Scientist: Which surface does this minibinder cover on its target, an RNase H type-1 domain-containing protein from Lactobacillaceae?

The target sequence is: MIIKLYTDAASVATHPKIAQIPSGAGILLVQNGHQYPFKQIVTAVDNHAAEFQAAIIGFEKAQKLSESEETVMFFTDSRLVADAVGKGVMKHYPDLTQKLLALQDSFPLVITQWIPDRQNMGAHRLALQALHQAH

The 87-residue starting binder is: SLSPGERAAFDARLAVIEDTLAHVREKMGGPRIVITPEETALLEELLDMREELERSKKAGLPNGPTMAEVRAAAARLRARFDERAAQ

Predicted starting complex, target first:
């Protein structure tokens, strides 16, 4: 069986003086025609880090849904997240990247596709909902 | 219920799919693969065939893609990832 996983993050627009910004993580899992939405308030050093955190939370949720024998099709609108997965390393977010990759390695196959934000509106709306709850 | 021949015919088609997925993992050097929308479409087609075959086999129904359809989809996916791995 397949799990489809969509993740996105939404962050408060801030000046460079703020070390941690309020953010929302949006996670949409699709399995057997059923949708499983999740949202979570997070803080992050920037909006890119929030995207990595959303991906991490998404894979944690997928792990709980699966028996670890399933293929995950992972969709992200973050170029940095997709690049980190493809290269196996990311200079600017090494700890978040390592955590994400370790979670992905618990599945027999993870297929990652970058998608434009207009194709990720389900996860985006969940991220915005979580962000609004942080205020 | 399925005859032994019908079960073997389902298993043969499923084996082609499983071998193809294993081939893709091997060509990409691991269990993490970043793909294009075209590659996603090819992969989804094969995974949908697997789901339909598994569902039909479990239900004992003579439904699902033919071996020719399975082999054609598998060949397209293999060719794409063989080309990519050579770059």
């Amino acid at each position: 069986m397949i799990i489809k996983l969509y993740t996105d993050a939404a962050s408060v627009a801030t000046h460079p003086k703020i070390a941690q910004i309020p953010s929302g993580a949006g996670i949409l899992l699709v399995q057997n025609g059923h949708q499983y939405p999740f949202k979570q308030i997070v803080t992050a050093v920037d909006n890119h880090a929030a995207e990595f955190q959303a991906a991490i939370i998404g894979f944690e949720k997928a792990q709980k849904l699966s028996e670890s024998e399933e293929t995950v099709m992972f969709f992200t609108d973050s170029r940095l997240v997709a690049d980190a997965v493809g290269k196996g390393v990311m200079k600017h977010y090494p700890d978040l990247t390592q955590k994400l990759l370790a979670l992905q390695d618990s599945f027999p196959l993870v297929i990652t596709q970058w998608i434009p934000d207009r194709q990720n509106m389900g996860a985006h709306r969940l991220a915005l909902q979580a962000l609004h709850q942080a205020h | 219920s399925l005859s032994p021949g019908e079960r073997a015919a389902f298993d043969a088609r499923l084996a082609v799919i499983e071998d193809t997925l294993a081939h893709v993992r091997e060509k990409m050097g691991g269990p993490r693969i970043v793909i294009t929308p075209e590659e996603t479409a090819l992969l989804e087609e094969l995974l949908d065939m697997r789901e339909e075959l598994e569902r039909s086999k479990k239900a004992g129904l003579p439904n699902g893609p033919t071996m020719a359809e399975v082999r054609a989809a598998a060949a397209r996916l293999r060719a794409r990832f063989d080309e990519r791995a050579a770059q």

Colleague: The site is a largely hydrophobic stretch of beta sheet, with neighbouring loops and helices. Every structure here is computed, and every effect rests on a model's assessment of the predicted interface rather than on a measurement.

Scientist: Take I33M, in the binder's strand. What does I33 touch, and does the edit disrupt association?

Colleague: The starting design, our current lead, has no reliable placement on the target, so its contacts are unknown. Predicted association is essentially unaffected. M33 rests against the target's I111 and forms backbone hydrogen bonds with V110 and T112, bonds that need no particular side chain.

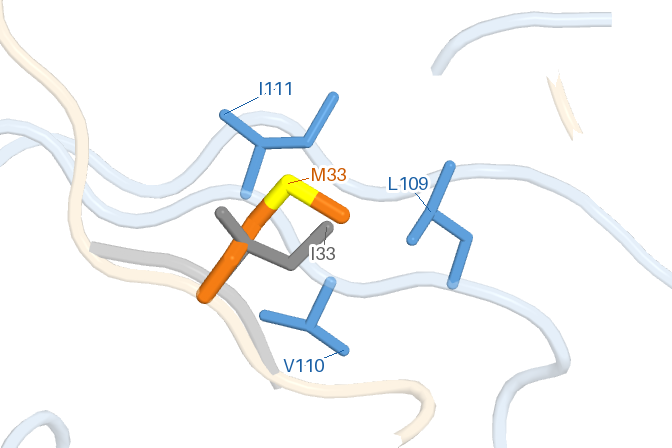
I33M near target residues L109, V110 and I111, with the old side chain gray, the new one orange and the target's residues blue. Each close-up shows one of several predicted models, with close polar atoms joined by dashes; a bond that most other predictions lack is treated as absent in the text.

Scientist: Is the T40N mutant, altered in helix 2, a better binder than the current lead?

Colleague: No, they are predicted to be on par. N40 touches and hydrogen-bonds to the target's Q113, a role that either small polar side chain could plausibly fill.

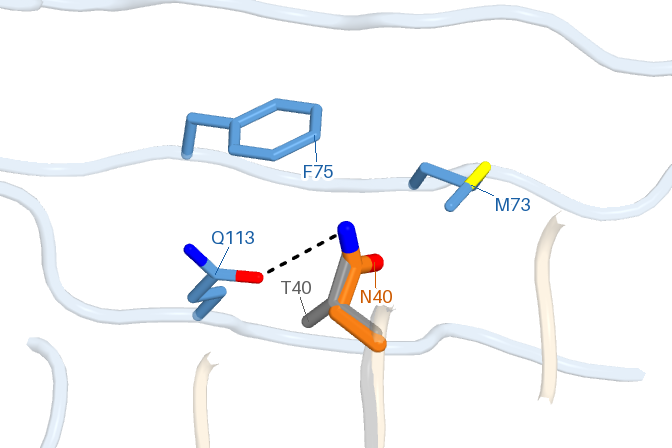
T40N with target residues M73, F75 and Q113.

Scientist: R50E reverses a charge in helix 2. What is the expected outcome?

Colleague: Probably unchanged binding. The binder's placement stays uncertain, and neither charge seems preferred here.

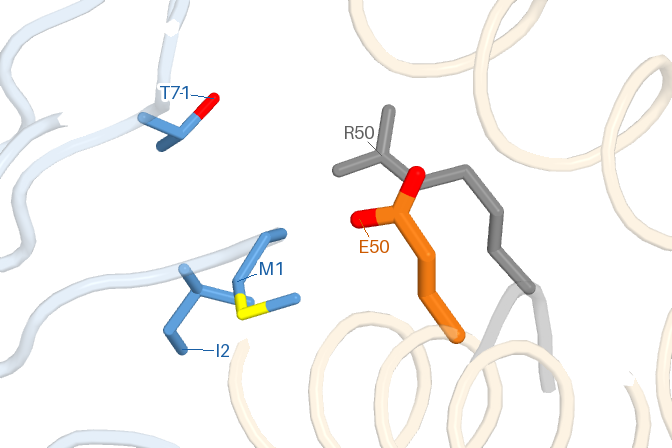
R50E with target residues M1, I2 and T71.

Scientist: Back in the strand, is binding tighter or looser after I33L?

Colleague: Neither, really, in the prediction. L33 lies against the target's L109 and I111, with backbone hydrogen bonds to V110 and T112. Isoleucine, methionine and leucine appear interchangeable in this design.

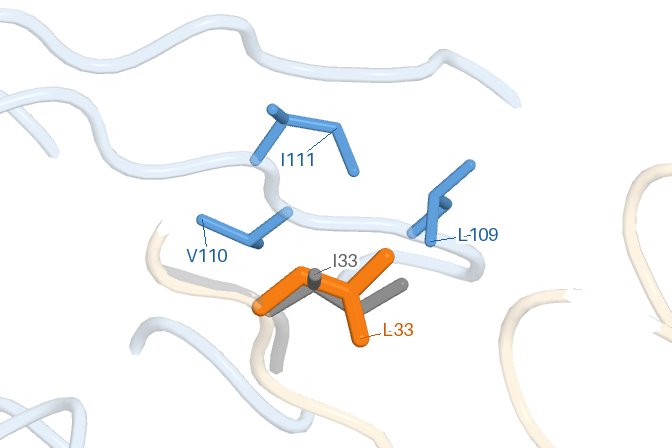
I33L with target residues L109, V110 and I111.

Scientist: Does T36D, in the loop after the strand, improve binding?

Colleague: No, it is modelled as roughly neutral, with no dependable contacts to explain why.

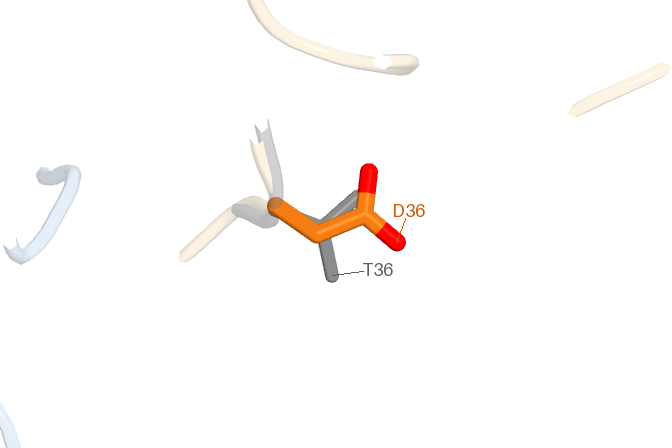
T36D, with no target residue close enough to be drawn.

Scientist: Any benefit from E44Q, which removes a charge in helix 2?

Colleague: No predicted benefit, no harm. Q44 leans on the target's M73, apparently to little effect.

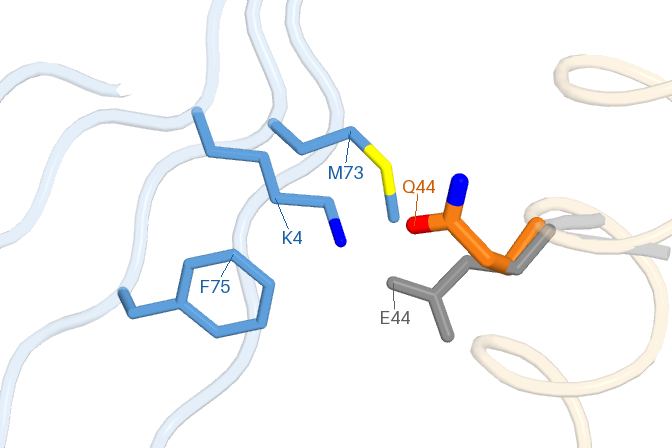
E44Q with target residues K4, M73 and F75.

Scientist: Does a hydrophobic replacement there, E44M, disrupt association?

Colleague: No, computed association is about the same, and the binder has no clear position. Neither replacement for the glutamate distinguishes itself.

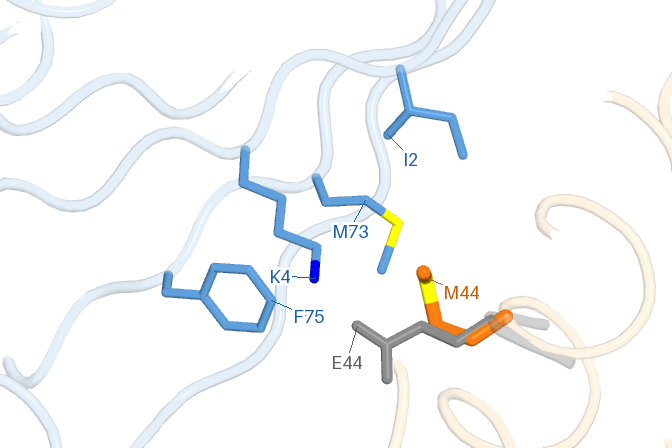
E44M with target residues I2, K4, M73 and F75.

Scientist: I35R puts a long, charged side chain in the strand. Is that a better binder than the current lead?

Colleague: No, it is predicted to be poorer. Arginine's bulk or charge may be hard to accommodate, though the complex is too uncertain to show that.

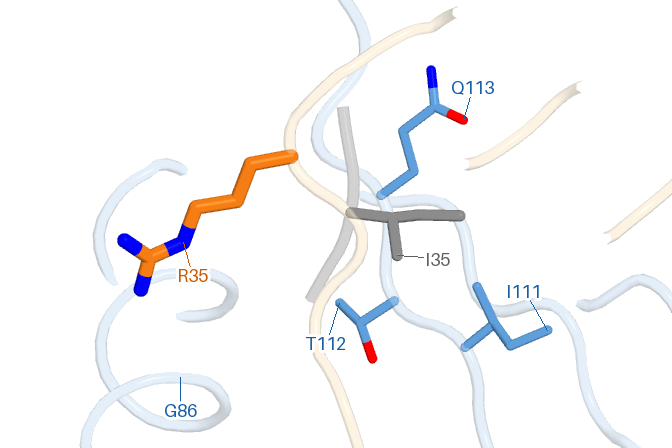
I35R with target residues G86, I111, T112 and Q113.

Scientist: What should we expect from R32G, also in the strand?

Colleague: Probably diminished binding. No contacts can be trusted here, but glycine both removes the side chain and tends to destabilize strands, and either could matter.

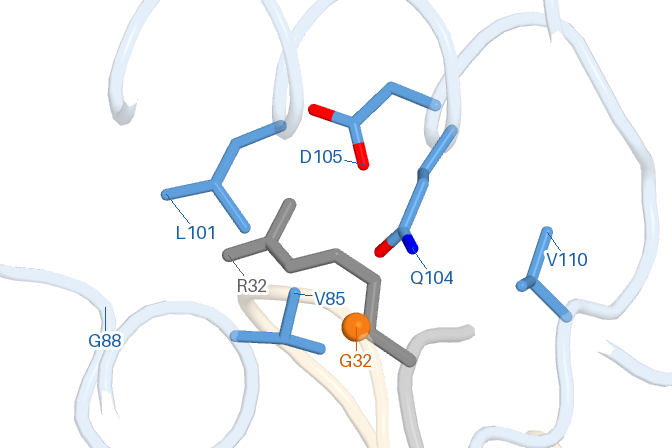
R32G with target residues including V85, L101, Q104 and D105.

Scientist: Tighter or looser after E51H, in helix 2?

Colleague: Neither, as modelled. How this mutant sits on the target is unresolved, so there is no structural explanation.

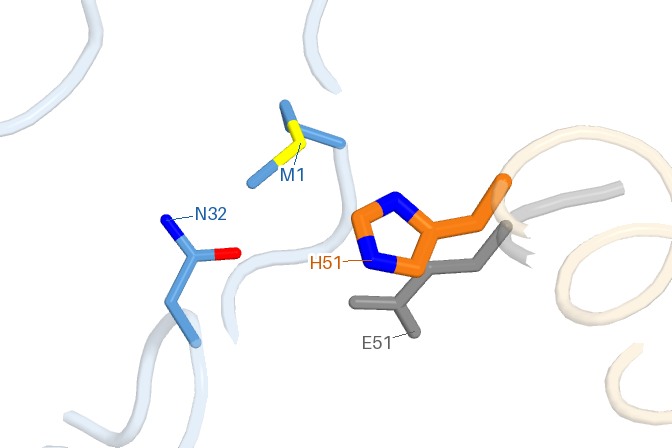
E51H with target residues M1 and N32.

Scientist: Does D19E, in helix 1, improve binding?

Colleague: No, the predicted effect is roughly neutral. Placement remains doubtful, and the edit only lengthens an acidic side chain by one carbon.

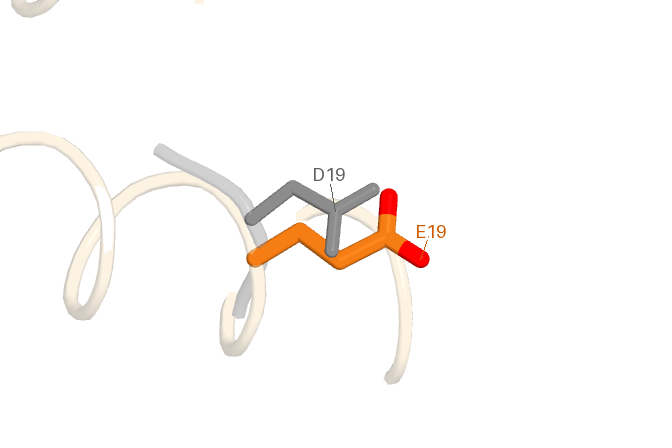
D19E, with no target residue near enough to show.

Scientist: Any benefit from L47Q, in helix 2?

Colleague: None, it is a predicted liability. The mutant has no settled position, but the loss suggests that a polar amide is a poor substitute for a hydrophobic side chain here.

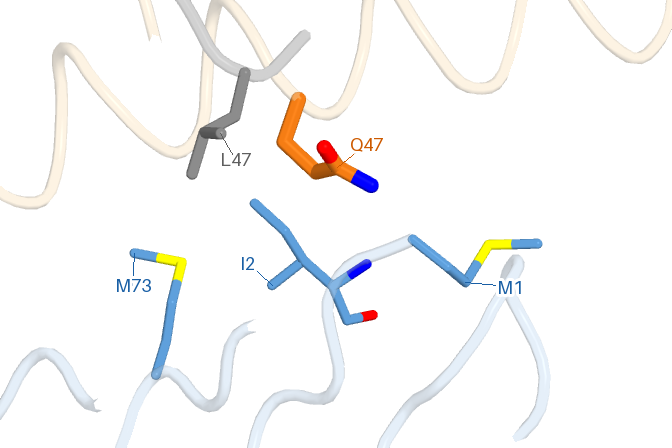
L47Q with target residues M1, I2 and M73.

Scientist: Does R25P, a proline in helix 1, disrupt association?

Colleague: No, association is expected to stay much the same. P25 touches the target's L109. Proline often strains a helix, and that contact alone does not explain why it is tolerated.

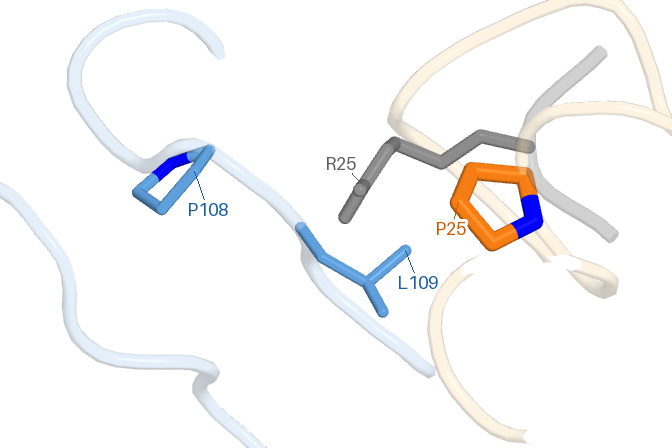
R25P with target residues P108 and L109.

Scientist: The current lead is still the starting design, with L47's contacts unknown. Is the L47Y mutant a better binder?

Colleague: Yes, it is predicted to be far better, and it becomes the current lead. The binder now has a well-defined position, with Y47 against the target's I2 and M73. The broad aromatic ring probably covers these hydrophobic side chains more fully than leucine, while polar glutamine suits them less than either.

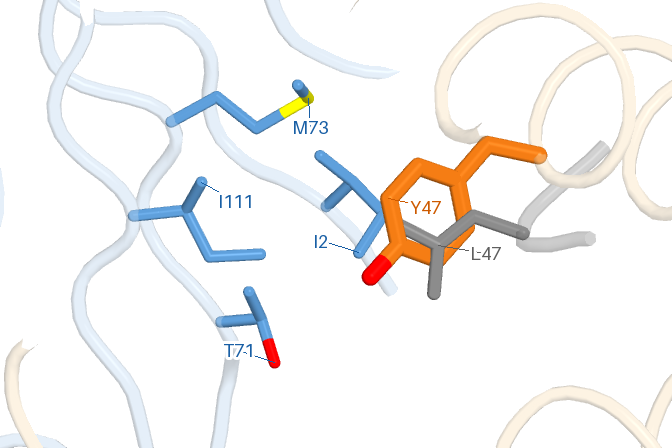
L47Y with target residues I2, T71, M73 and I111.

Scientist: With Y47 in place, the binder's R50, one helical turn along, only grazes the target's I2. What is the expected outcome of R50M?

Colleague: Probably greatly improved binding, and this edit joins the current lead. M50 nestles against the target's M1 and I2, and the binder's L14, I17 and E18 in helix 1 also reach M1. Meanwhile, binder M28 leaves target L109 and I111, and binder I33 leaves I111. A flexible hydrophobic side chain likely suits this patch better than a charged one, although glutamate appears only in a mutant without Y47.

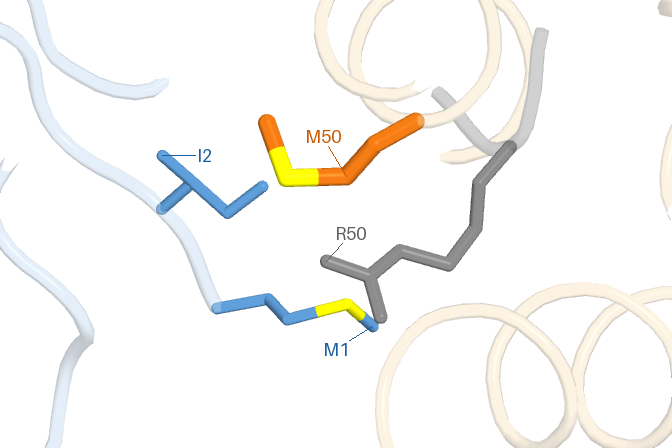
R50M with target residues M1 and I2.

Scientist: In the binder's strand, I35 now touches the target's I111 and Q113 and pairs its backbone with T112. Tighter or looser after I35T?

Colleague: Neither, really, by prediction, so the current lead stays. T35 keeps I111 and the pairing, loses Q113, and adds a hydrogen bond to the backbone of T112. Elsewhere, binder P31 meets target D105 and binder I33 regains I111, while binder R25 loses L109. The gains and losses may simply cancel.

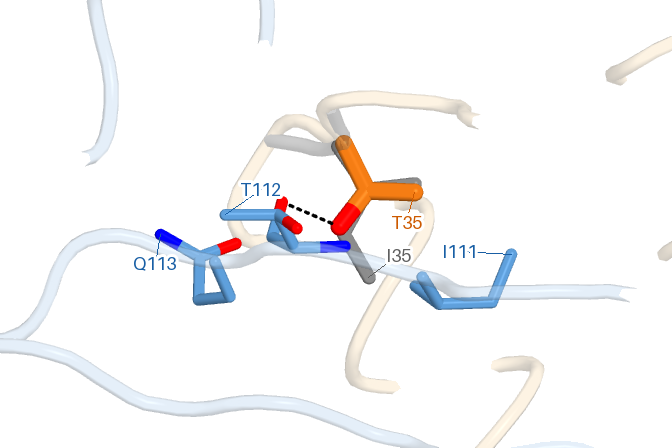
I35T with target residues I111, T112 and Q113.

Scientist: M50G removes the binder side chain lying against the target's M1 and I2. Does it improve binding?

Colleague: No, it makes predicted binding worse, so M50 stays. G50 scarcely reaches M1, and binder L21 loses target T71. Binder E51 gains a hydrogen bond to the backbone of target N32, which apparently cannot make up for the missing hydrophobic packing.

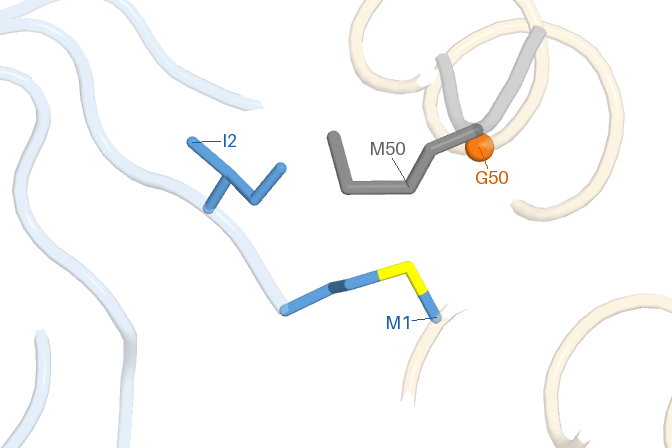
M50G with target residues M1 and I2.

Scientist: In the current lead, Y47 contacts the target's I2, K4 and M73. Any benefit from reverting it with Y47L?

Colleague: None, it is a large predicted liability, and Y47 is kept. L47 still reaches I2 and M73 but not K4, and the binder's L14, I17 and E18 all lose the target's M1. Even with M50 present, the larger ring seems to help hold the binder so that helix 1 can engage.

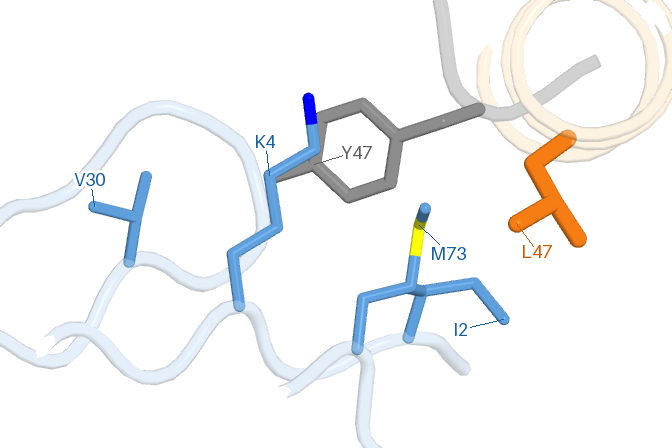
Y47L with target residues I2, K4, V30 and M73.

Scientist: The binder's I35 still sits against target I111 and Q113, its backbone paired with T112. Does I35S disrupt association?

Colleague: No, predicted association is promoted, and this mutant becomes the current lead. S35 keeps the pairing and adds a hydrogen bond to the backbone of T112. It gives up the packing against I111 and Q113, and binder R25 no longer rests on target L109. A small hydroxyl-bearing side chain may fit best beside the target's strand, which would also agree with arginine's poor showing. Threonine makes the same bond without a gain, perhaps because of its extra methyl group, but the contacts do not settle that.

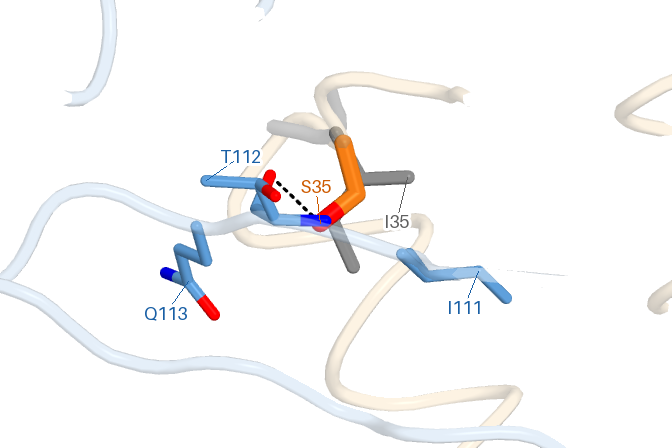
I35S with target residues I111, T112 and Q113.

Scientist: Which design ranks best overall?

Colleague: The one carrying L47Y, R50M and I35S. It has a confidently modelled interface and is predicted to bind far better than the start.

Its sequence is: SLSPGERAAFDARLAVIEDTLAHVREKMGGPRIVSTPEETALLEELYDMMEELERSKKAGLPNGPTMAEVRAAAARLRARFDERAAQ

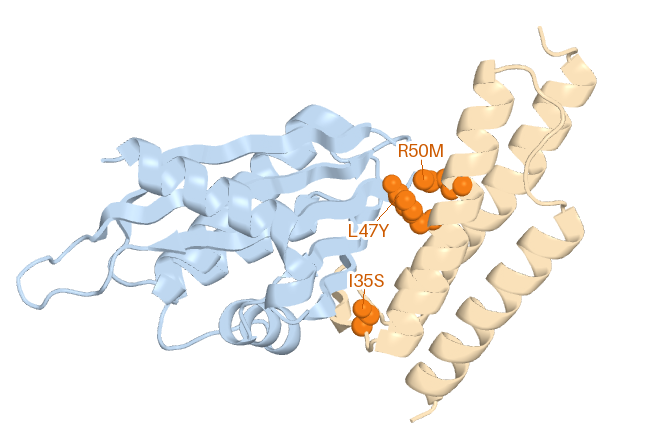
The whole final complex, with the target pale blue, the binder pale orange and the side chains that differ from the start as orange spheres.

Scientist: So what does this target want from a binder?

Colleague: Above all, the predictions favor hydrophobic cover for the target's N-terminal residues. That means an aromatic ring at binder position 47, against I2 and K4 in the final design, and methionine at 50, against M1 and I2. Helix 1 adds to this, with binder L14, I17 and E18 around target M1, and binder L21 against I2, T71 and L109.

They also favor backbone pairing with the target's V110 and T112, through binder P31, I33 and S35. Serine does best of the residues compared at 35, while 33 accepts several hydrophobic side chains, at least in the starting design. Binder V34 packs against target V85, and binder L43 against M73 and I111. Around this core, binder R32 and E44 form salt bridges with target D105 and K4 respectively, and binder T40 hydrogen-bonds to target Q113, though edits at 40 and 44 make little difference in the starting design.

The predictions argue against leucine or glutamine at 47, a charged residue or glycine at 50, arginine at 35 and glycine at 32.